User: What is this target, and where does the nanobody sit on it?

Target sequence: MLYPRTEGATFDHDYYRDKHIPLASAAWGISEIEIDRGLDGPYVAASHFRFASIEEMQAAMSRGDRAAIVADVANFTTITPVMQTSEVTG

Starting nanobody: QVQLVETGGGLVQPGGSLRLSCAASGFTFSDYDMGWARQVPGKGLEWVSYIFYDGDAIYQSSVKGRFTISRDNAKSTVYLQMNSLKPEDTAVYYCARIAKEYSGSLYRGTEIYWGQGTQVTVSS

Predicted structure:
Amino acid sequence: MLYPRTEGATFDHDYYRDKHIPLASAAWGISEIEIDRGLDGPYVAASHFRFASIEEMQAAMSRGDRAAIVADVANFTTITPVMQTSEVTG
Amino acid sequence: QVQLVETGGGLVQPGGSLRLSCAASGFTFSDYDMGWARQVPGKGLEWVSYIFYDGDAIYQSSVKGRFTISRDNAKSTVYLQMNSLKPEDTAVYYCARIAKEYSGSLYRGTEIYWGQGTQVTVSS
């Protein structure tokens, strides 16, 4: 999940780390989520979710209360997040 | 030693109210998120309400508007006020202490300490 640096937008980094990420972890049944604060560049914040496979990722994102997680975004940011799926090669 | 002791359960008629209490000891109460979960016999454990260390609260959709979670840090106690009770609310209710674990920028998940539970029965 990537949060683009947008003029006039807000992002609450403490809420994201302390509240939103734990809620998403519980909803999707995953742990060990890397949480980034953007120091410079196009994104103010990011999080990295790691799955053993694409199938596991799709299964996880089909689980849980997606509506509640989407609704919680308004509690910490006005930014529309961007998602990228990548294969880990290193 | 961490202890969570739930009280306030019992038998109540539909439409009635109960107030559950969870007395906590053995840790710095104000540093922890807390919560309530419930278990109907033959079904899995389901969360009911979650209260963050700073008092922000989240509710399962089926109880929102009827249940209120609160905390009193001075008394190291979490409450669940349950109003407009329905037969579907019949369950054993468990208090939870929720420890969020981080390593630098890495969120590592939660460790949950459970209480012993209190029975709530909603029946005519």

Expert: The target is an EthD domain-containing protein from Actinomycetota. The site centres on its helical stretch from Arg17 to Ala27 and an acidic strand from Glu32 to Ile35. The binder, a 124-residue VHH, meets the helix with CDR2 and both elements with CDR3. Numbering is sequential along each chain, with no antibody scheme. All structures and binding effects here are computed predictions, not measurements.

User: Call the best design so far the parent. What does the first swap, Leu106Asp, do to it?

Expert: Predicted binding is reduced. In CDR3, Leu106 lies against target Glu32, Ile33 and Glu34. The variant has no reliable pose, but an aspartate beside those glutamates would plausibly be repelled.

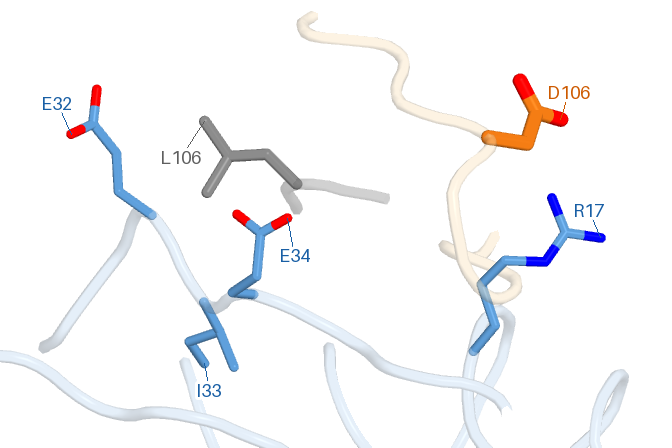
Leu106Asp laid onto the parent's pose, with the old side chain gray, the new one orange, and target Arg17, Glu32, Ile33 and Glu34 blue. Here and below, any dashes link polar atoms that lie close in one sampled model; some don't hold up in repeat predictions, and the text doesn't count them.

User: What about Ile58Met in CDR2?

Expert: It brings a large predicted loss. Ile58 rests on target Leu23, while the methionine variant cannot be placed with confidence. Both side chains are hydrophobic, so shape or flexibility may matter, though the contacts do not explain so large a drop.

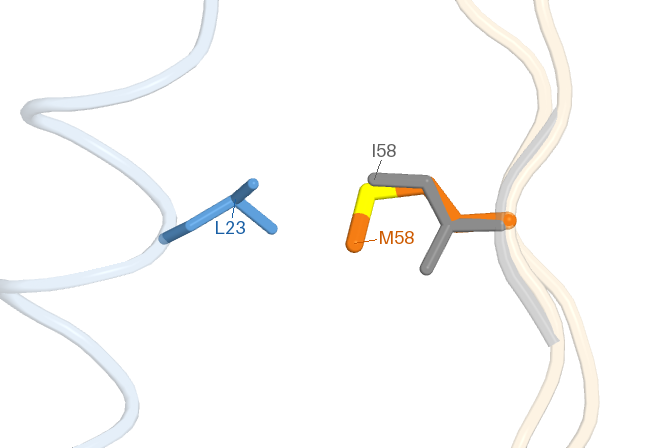
Ile58Met laid onto the parent's pose, beside target Leu23.

User: And Tyr107Val in CDR3?

Expert: This is predicted to diminish binding sharply. Tyr107 spans the target's helix and strand, touching Ile21, Pro22, Ser25 and Ile33 while its backbone pairs with Glu32 and Ile33. No dependable pose emerges with valine, which is probably too short to fill that space.

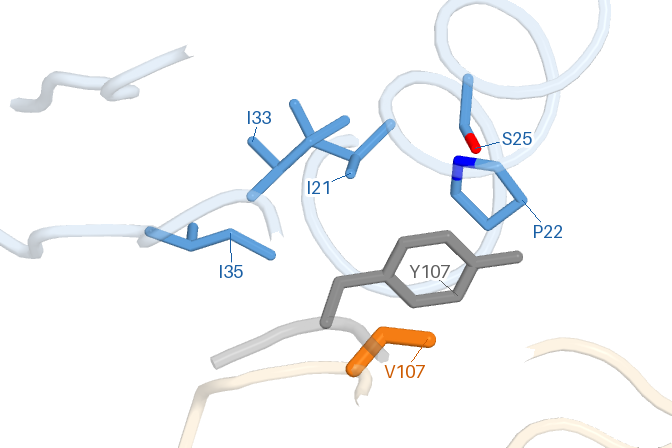
Tyr107Val laid onto the parent's pose, among target Ile21, Pro22, Ser25, Ile33 and Ile35.

User: How does Lys100Tyr fare?

Expert: Predicted binding is greatly reduced. Lys100, in CDR3, hydrogen-bonds to the backbone of target Asp18 and leans on Pro22. The variant's placement is uncertain, but a rigid ring may fit poorly where a flexible chain sits.

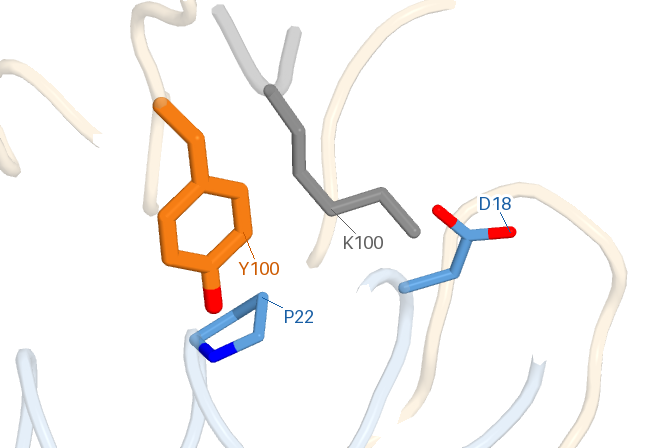
Lys100Tyr near target Asp18 and Pro22.

User: And Lys100Glu at the same position?

Expert: It also gives a large predicted loss, with no trustworthy pose. Glutamate cannot donate lysine's hydrogen bond, and its negative charge may be unwelcome near target Asp18. The starting design is still the parent.

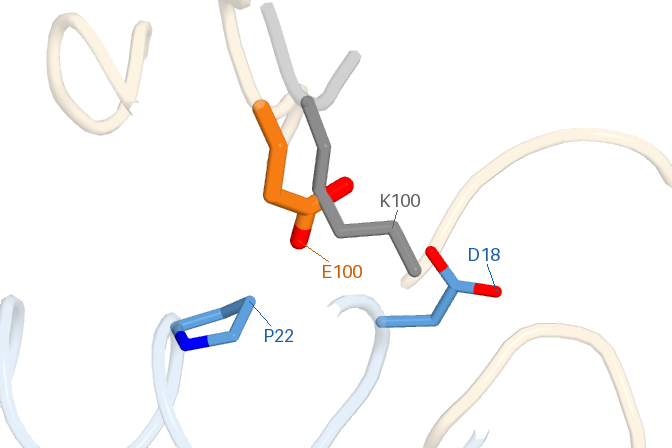
Lys100Glu near target Asp18 and Pro22.

User: What does Ile58His do?

Expert: Predicted binding is improved, and this variant becomes the parent. Histidine keeps isoleucine's contact with target Leu23, and binder Tyr50 now settles against target Pro22, Leu23 and Ala26. The compact, flat ring may let CDR2 sit more snugly on the helix than isoleucine or methionine allows.

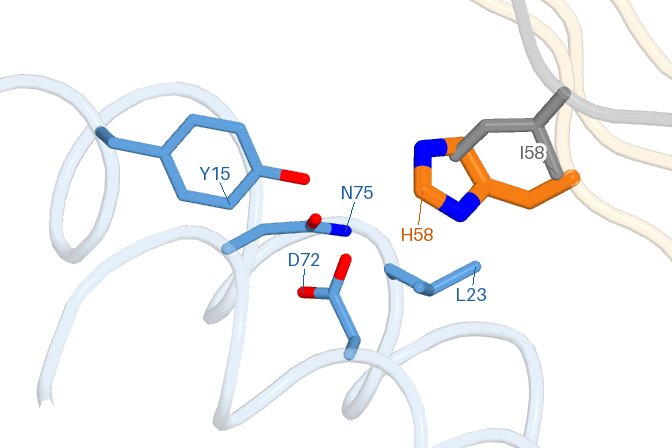
Ile58His with target Tyr15, Leu23, Asp72 and Asn75.

User: What about Gly109Val in CDR3?

Expert: It is expected to enhance affinity, and it joins His58 in the parent. Valine retains glycine's backbone hydrogen bond with target Ser31 and adds packing against that residue. Elsewhere, binder Phe52 gains contact with target Pro22 and Leu23, while binder Tyr50 leaves Pro22 and Lys100 loses its hold on target Asp18 and Pro22. The new packing appears to outweigh those losses.

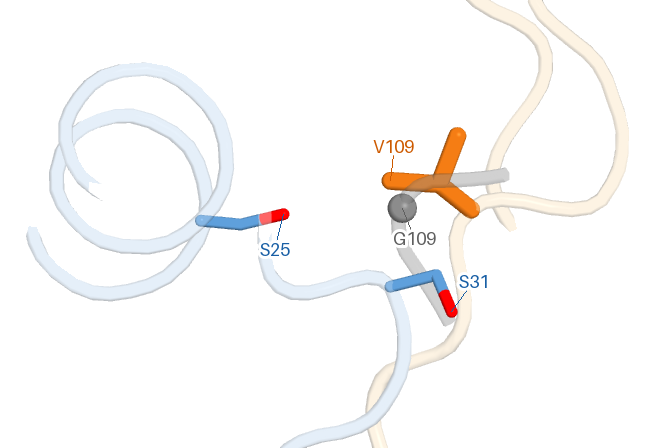
Gly109Val beside target Ser25 and Ser31.

User: The next step is Ser105Thr. What happens?

Expert: Predicted binding is essentially unchanged, so serine stays. Either CDR3 residue hydrogen-bonds to target Glu34 and pairs with the backbone of Ile35. Threonine adds packing against Glu34, while binder Trp47 loses touch with target Ala27. The shared hydroxyl and backbone bonds may be what matters here.

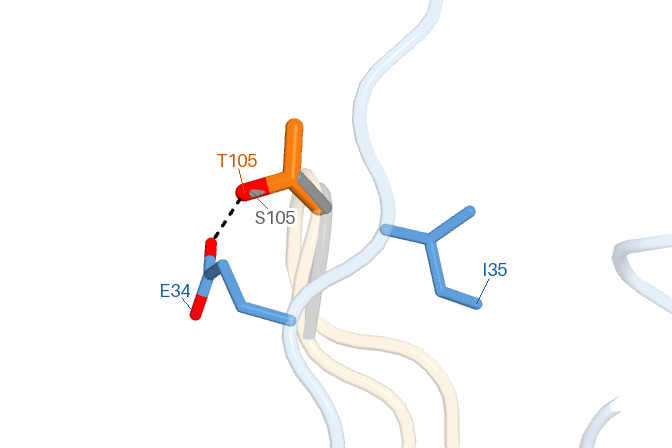
Ser105Thr beside target Glu34 and Ile35.

User: How does Tyr107Ser compare with the parent?

Expert: It shows a large predicted loss. Serine keeps the backbone pairing with target Ile33, bonds to the backbone of Arg17 and touches Ile35, but tyrosine's packing across helix and strand disappears. Binder Tyr50 and Lys100 regain their earlier helix contacts, whereas Phe52 comes off target Pro22 and Leu23, and binder Ser105 loses its bond to target Glu34. A small polar residue apparently cannot replace the ring.

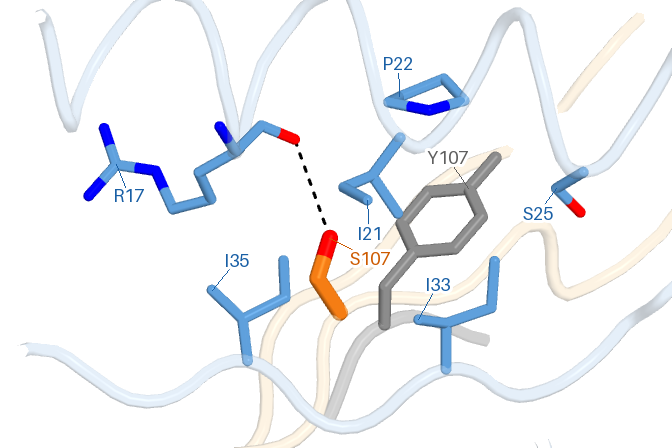
Tyr107Ser among target Arg17, Ile21, Pro22, Ser25, Ile33 and Ile35.

User: And Tyr102Arg, also in CDR3?

Expert: It is expected to reduce affinity substantially. Like tyrosine, arginine lies against target Arg17 and hydrogen-bonds to its backbone, and it even adds a salt bridge to target Asp18. However, it puts a positive charge close to Arg17. That repulsion, or the loss of the ring, probably costs more than the bridge returns.

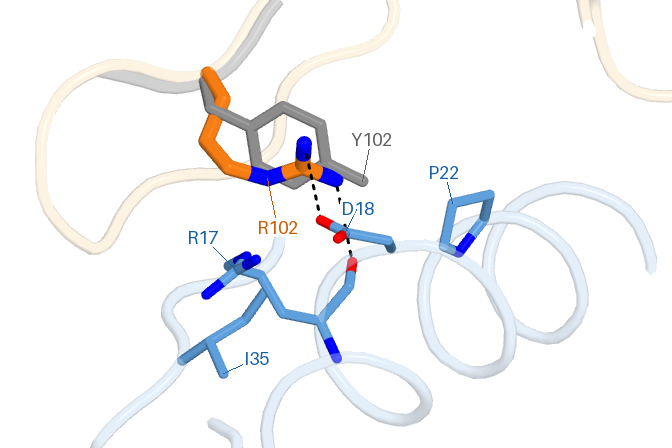
Tyr102Arg with target Arg17, Asp18, Pro22 and Ile35.

User: What comes of Arg108Lys?

Expert: Predicted binding stays about level, and the parent keeps arginine. Both CDR3 side chains rest against target Glu32 and form a salt bridge with it, suggesting that either positive group serves. Binder Tyr107 stops packing against target Ile33, with little apparent cost.

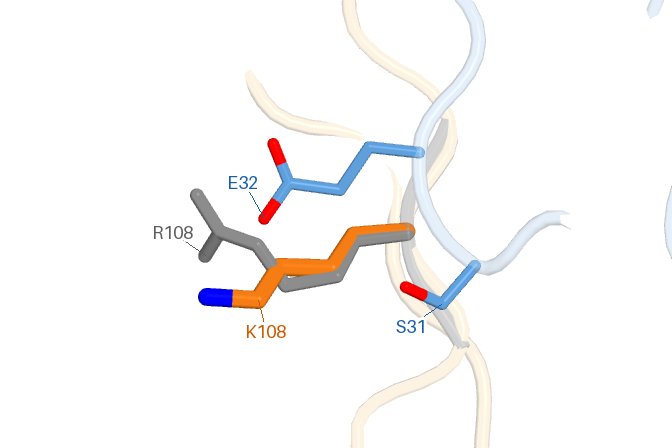
Arg108Lys beside target Ser31 and Glu32.

User: What about Val109Leu?

Expert: There is no clear predicted gain or loss, so valine remains. Leucine preserves the backbone bond and packing with target Ser31 and also reaches Ser25. Binder Trp47 trades its contact with target Ala27 for a hydrogen bond to the backbone of Ala26. There seems to be room for a longer side chain, but little reward.

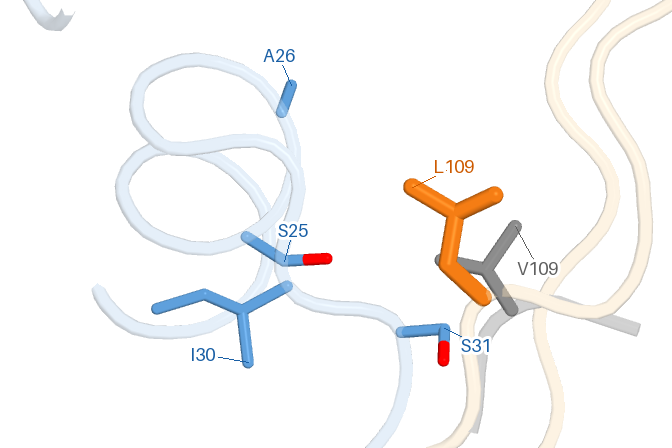
Val109Leu with target Ser25, Ala26, Ile30 and Ser31.

User: And Tyr107Arg?

Expert: Predicted binding is greatly reduced, and the variant has no reliable pose. Arginine is large, but its flexible, charged side chain is probably a poor substitute for a ring lying against target Ile21, Pro22 and Ile33.

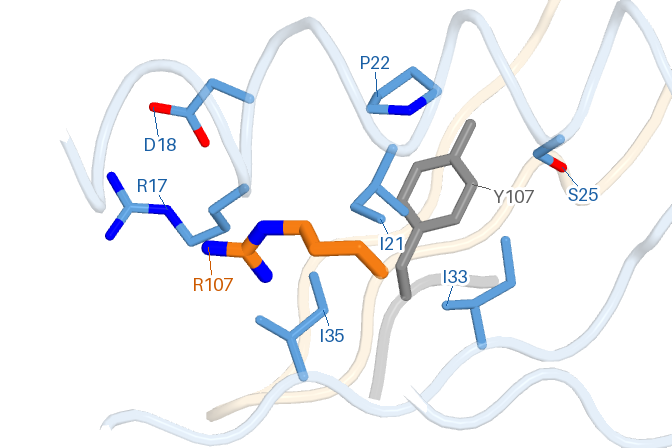
Tyr107Arg among target Arg17, Asp18, Ile21, Pro22, Ser25, Ile33 and Ile35.

User: How does Leu106Lys fare?

Expert: It leaves predicted binding about the same, and leucine is retained. In this parent, Leu106 touches target Glu34. Lysine keeps that contact and adds packing and a salt bridge with target Glu32, while binder Tyr107 loses its packing against target Ile33. The acidic strand seems to tolerate positive charge better than negative, although an extra salt bridge need not help.

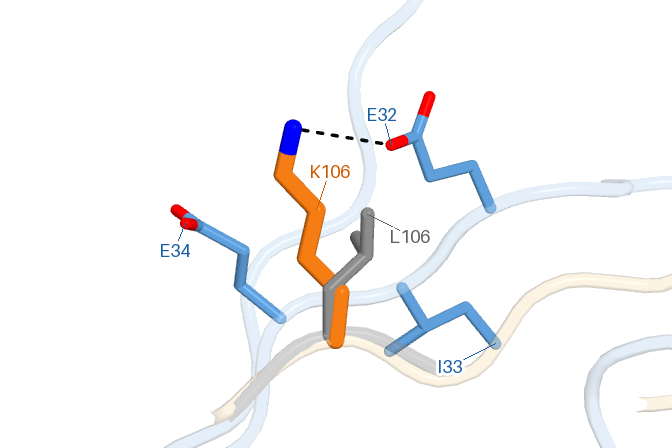
Leu106Lys beside target Glu32, Ile33 and Glu34.

User: What does Tyr102Asp do?

Expert: It is predicted to diminish binding severely. A negative charge might seem suited to target Arg17, yet the variant cannot be placed confidently. Since both charges fare poorly, the position likely depends on tyrosine's broad ring and its reach to the Arg17 backbone.

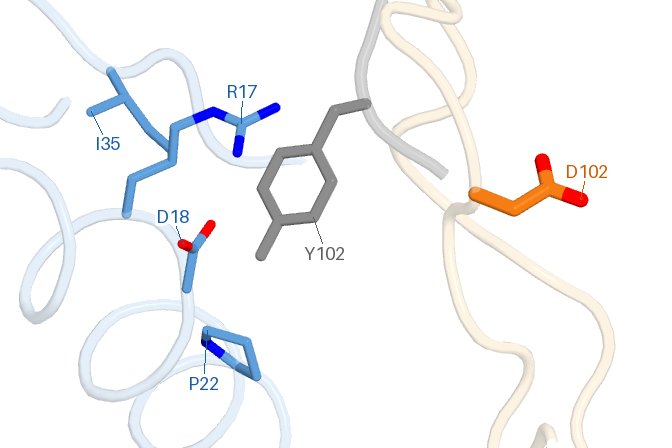
Tyr102Asp laid onto the parent's pose, with target Arg17, Asp18, Pro22 and Ile35.

User: What happens with Tyr107Val on the current parent?

Expert: The predicted loss is again large. Valine keeps the backbone pairing with target Ile33 and touches Ile21, Pro22 and Ile35, but lacks tyrosine's packing against Ser25 and Ile33. Binder His58 gains a hydrogen bond to target Asp72, and binder Lys100 recovers its helix contacts. Against that, binder Phe52 leaves target Pro22 and Leu23, and binder Tyr102 loses its bond to target Arg17. Removing the ring seems to unsettle the wider interface.

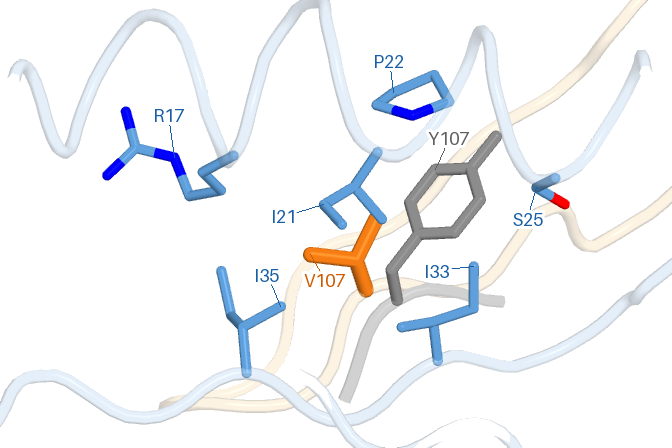
Tyr107Val among target Arg17, Ile21, Pro22, Ser25, Ile33 and Ile35.

User: And Lys100Asn?

Expert: Predicted binding is effectively unchanged, so lysine stays. In this parent it only grazes target Asp18 and Pro22, and asparagine makes no lasting target contact. There is probably little here for a small, neutral, polar replacement to lose.

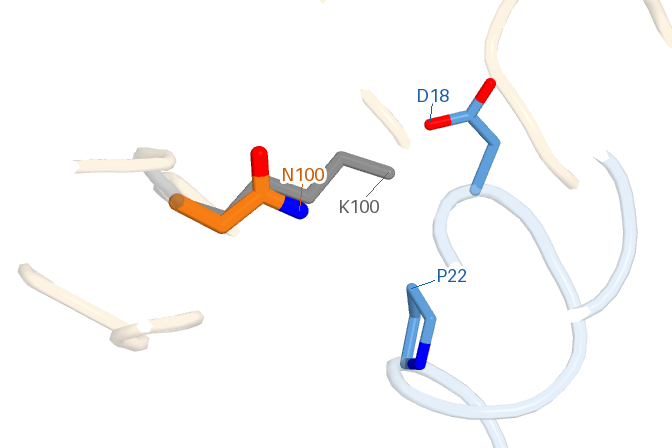
Lys100Asn near target Asp18 and Pro22.

User: What about Lys100Phe?

Expert: This swap is expected to reduce affinity and is not kept. Like asparagine, phenylalanine has no persistent target contact, so the contacts do not explain the difference. A bulky ring might disturb the CDR3 loop, which would also fit the tyrosine result.

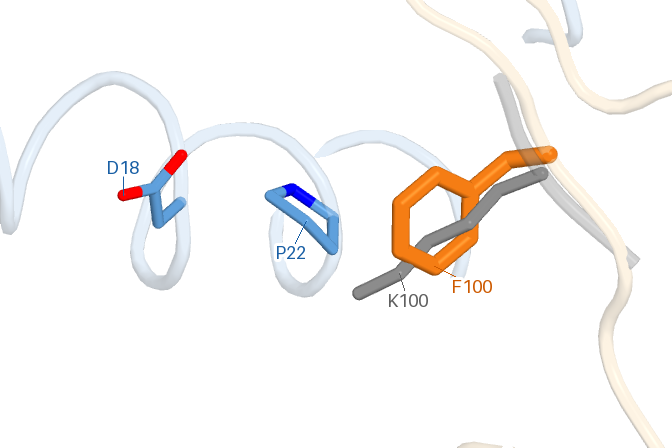
Lys100Phe near target Asp18 and Pro22.

User: Which design ranks highest overall?

Expert: The one carrying Ile58His and Gly109Val. Its predicted binding is greatly improved over the start, and its interface is modelled with moderate confidence.

Final nanobody: QVQLVETGGGLVQPGGSLRLSCAASGFTFSDYDMGWARQVPGKGLEWVSYIFYDGDAHYQSSVKGRFTISRDNAKSTVYLQMNSLKPEDTAVYYCARIAKEYSGSLYRVTEIYWGQGTQVTVSS

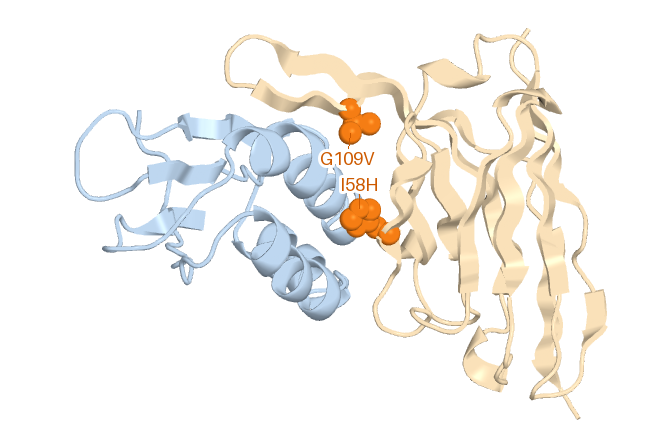
The whole final complex, with the target pale blue, the binder pale orange, and binder His58 and Val109 as orange spheres.

User: So what does this target want from a binder?

Expert: The predictions favor a CDR3 that pairs its backbone with target Ser31, Ile33 and Ile35 and presents tyrosines at 107, spanning helix and strand, and at 102, against target Arg17. Along the strand, they favor serine or threonine at binder position 105, leucine or lysine at 106, a positive side chain at 108 for target Glu32, and valine or leucine over glycine at 109.

On the helix, they favor histidine at binder position 58 against target Leu23, with the binder's Tyr50 and Phe52 packing alongside. Binder Asp54 and Asp56 form salt bridges with target Lys19, and the framework adds Trp47 against target Ala27 and Gln60 and Ser61 against target Asp65, though no swap tests these supporting residues.

The predictions disfavor small or charged replacements for Tyr102 and Tyr107, methionine at 58, aromatic rings at 100, and acidic side chains at 100 or 106, near the target's own negative charges.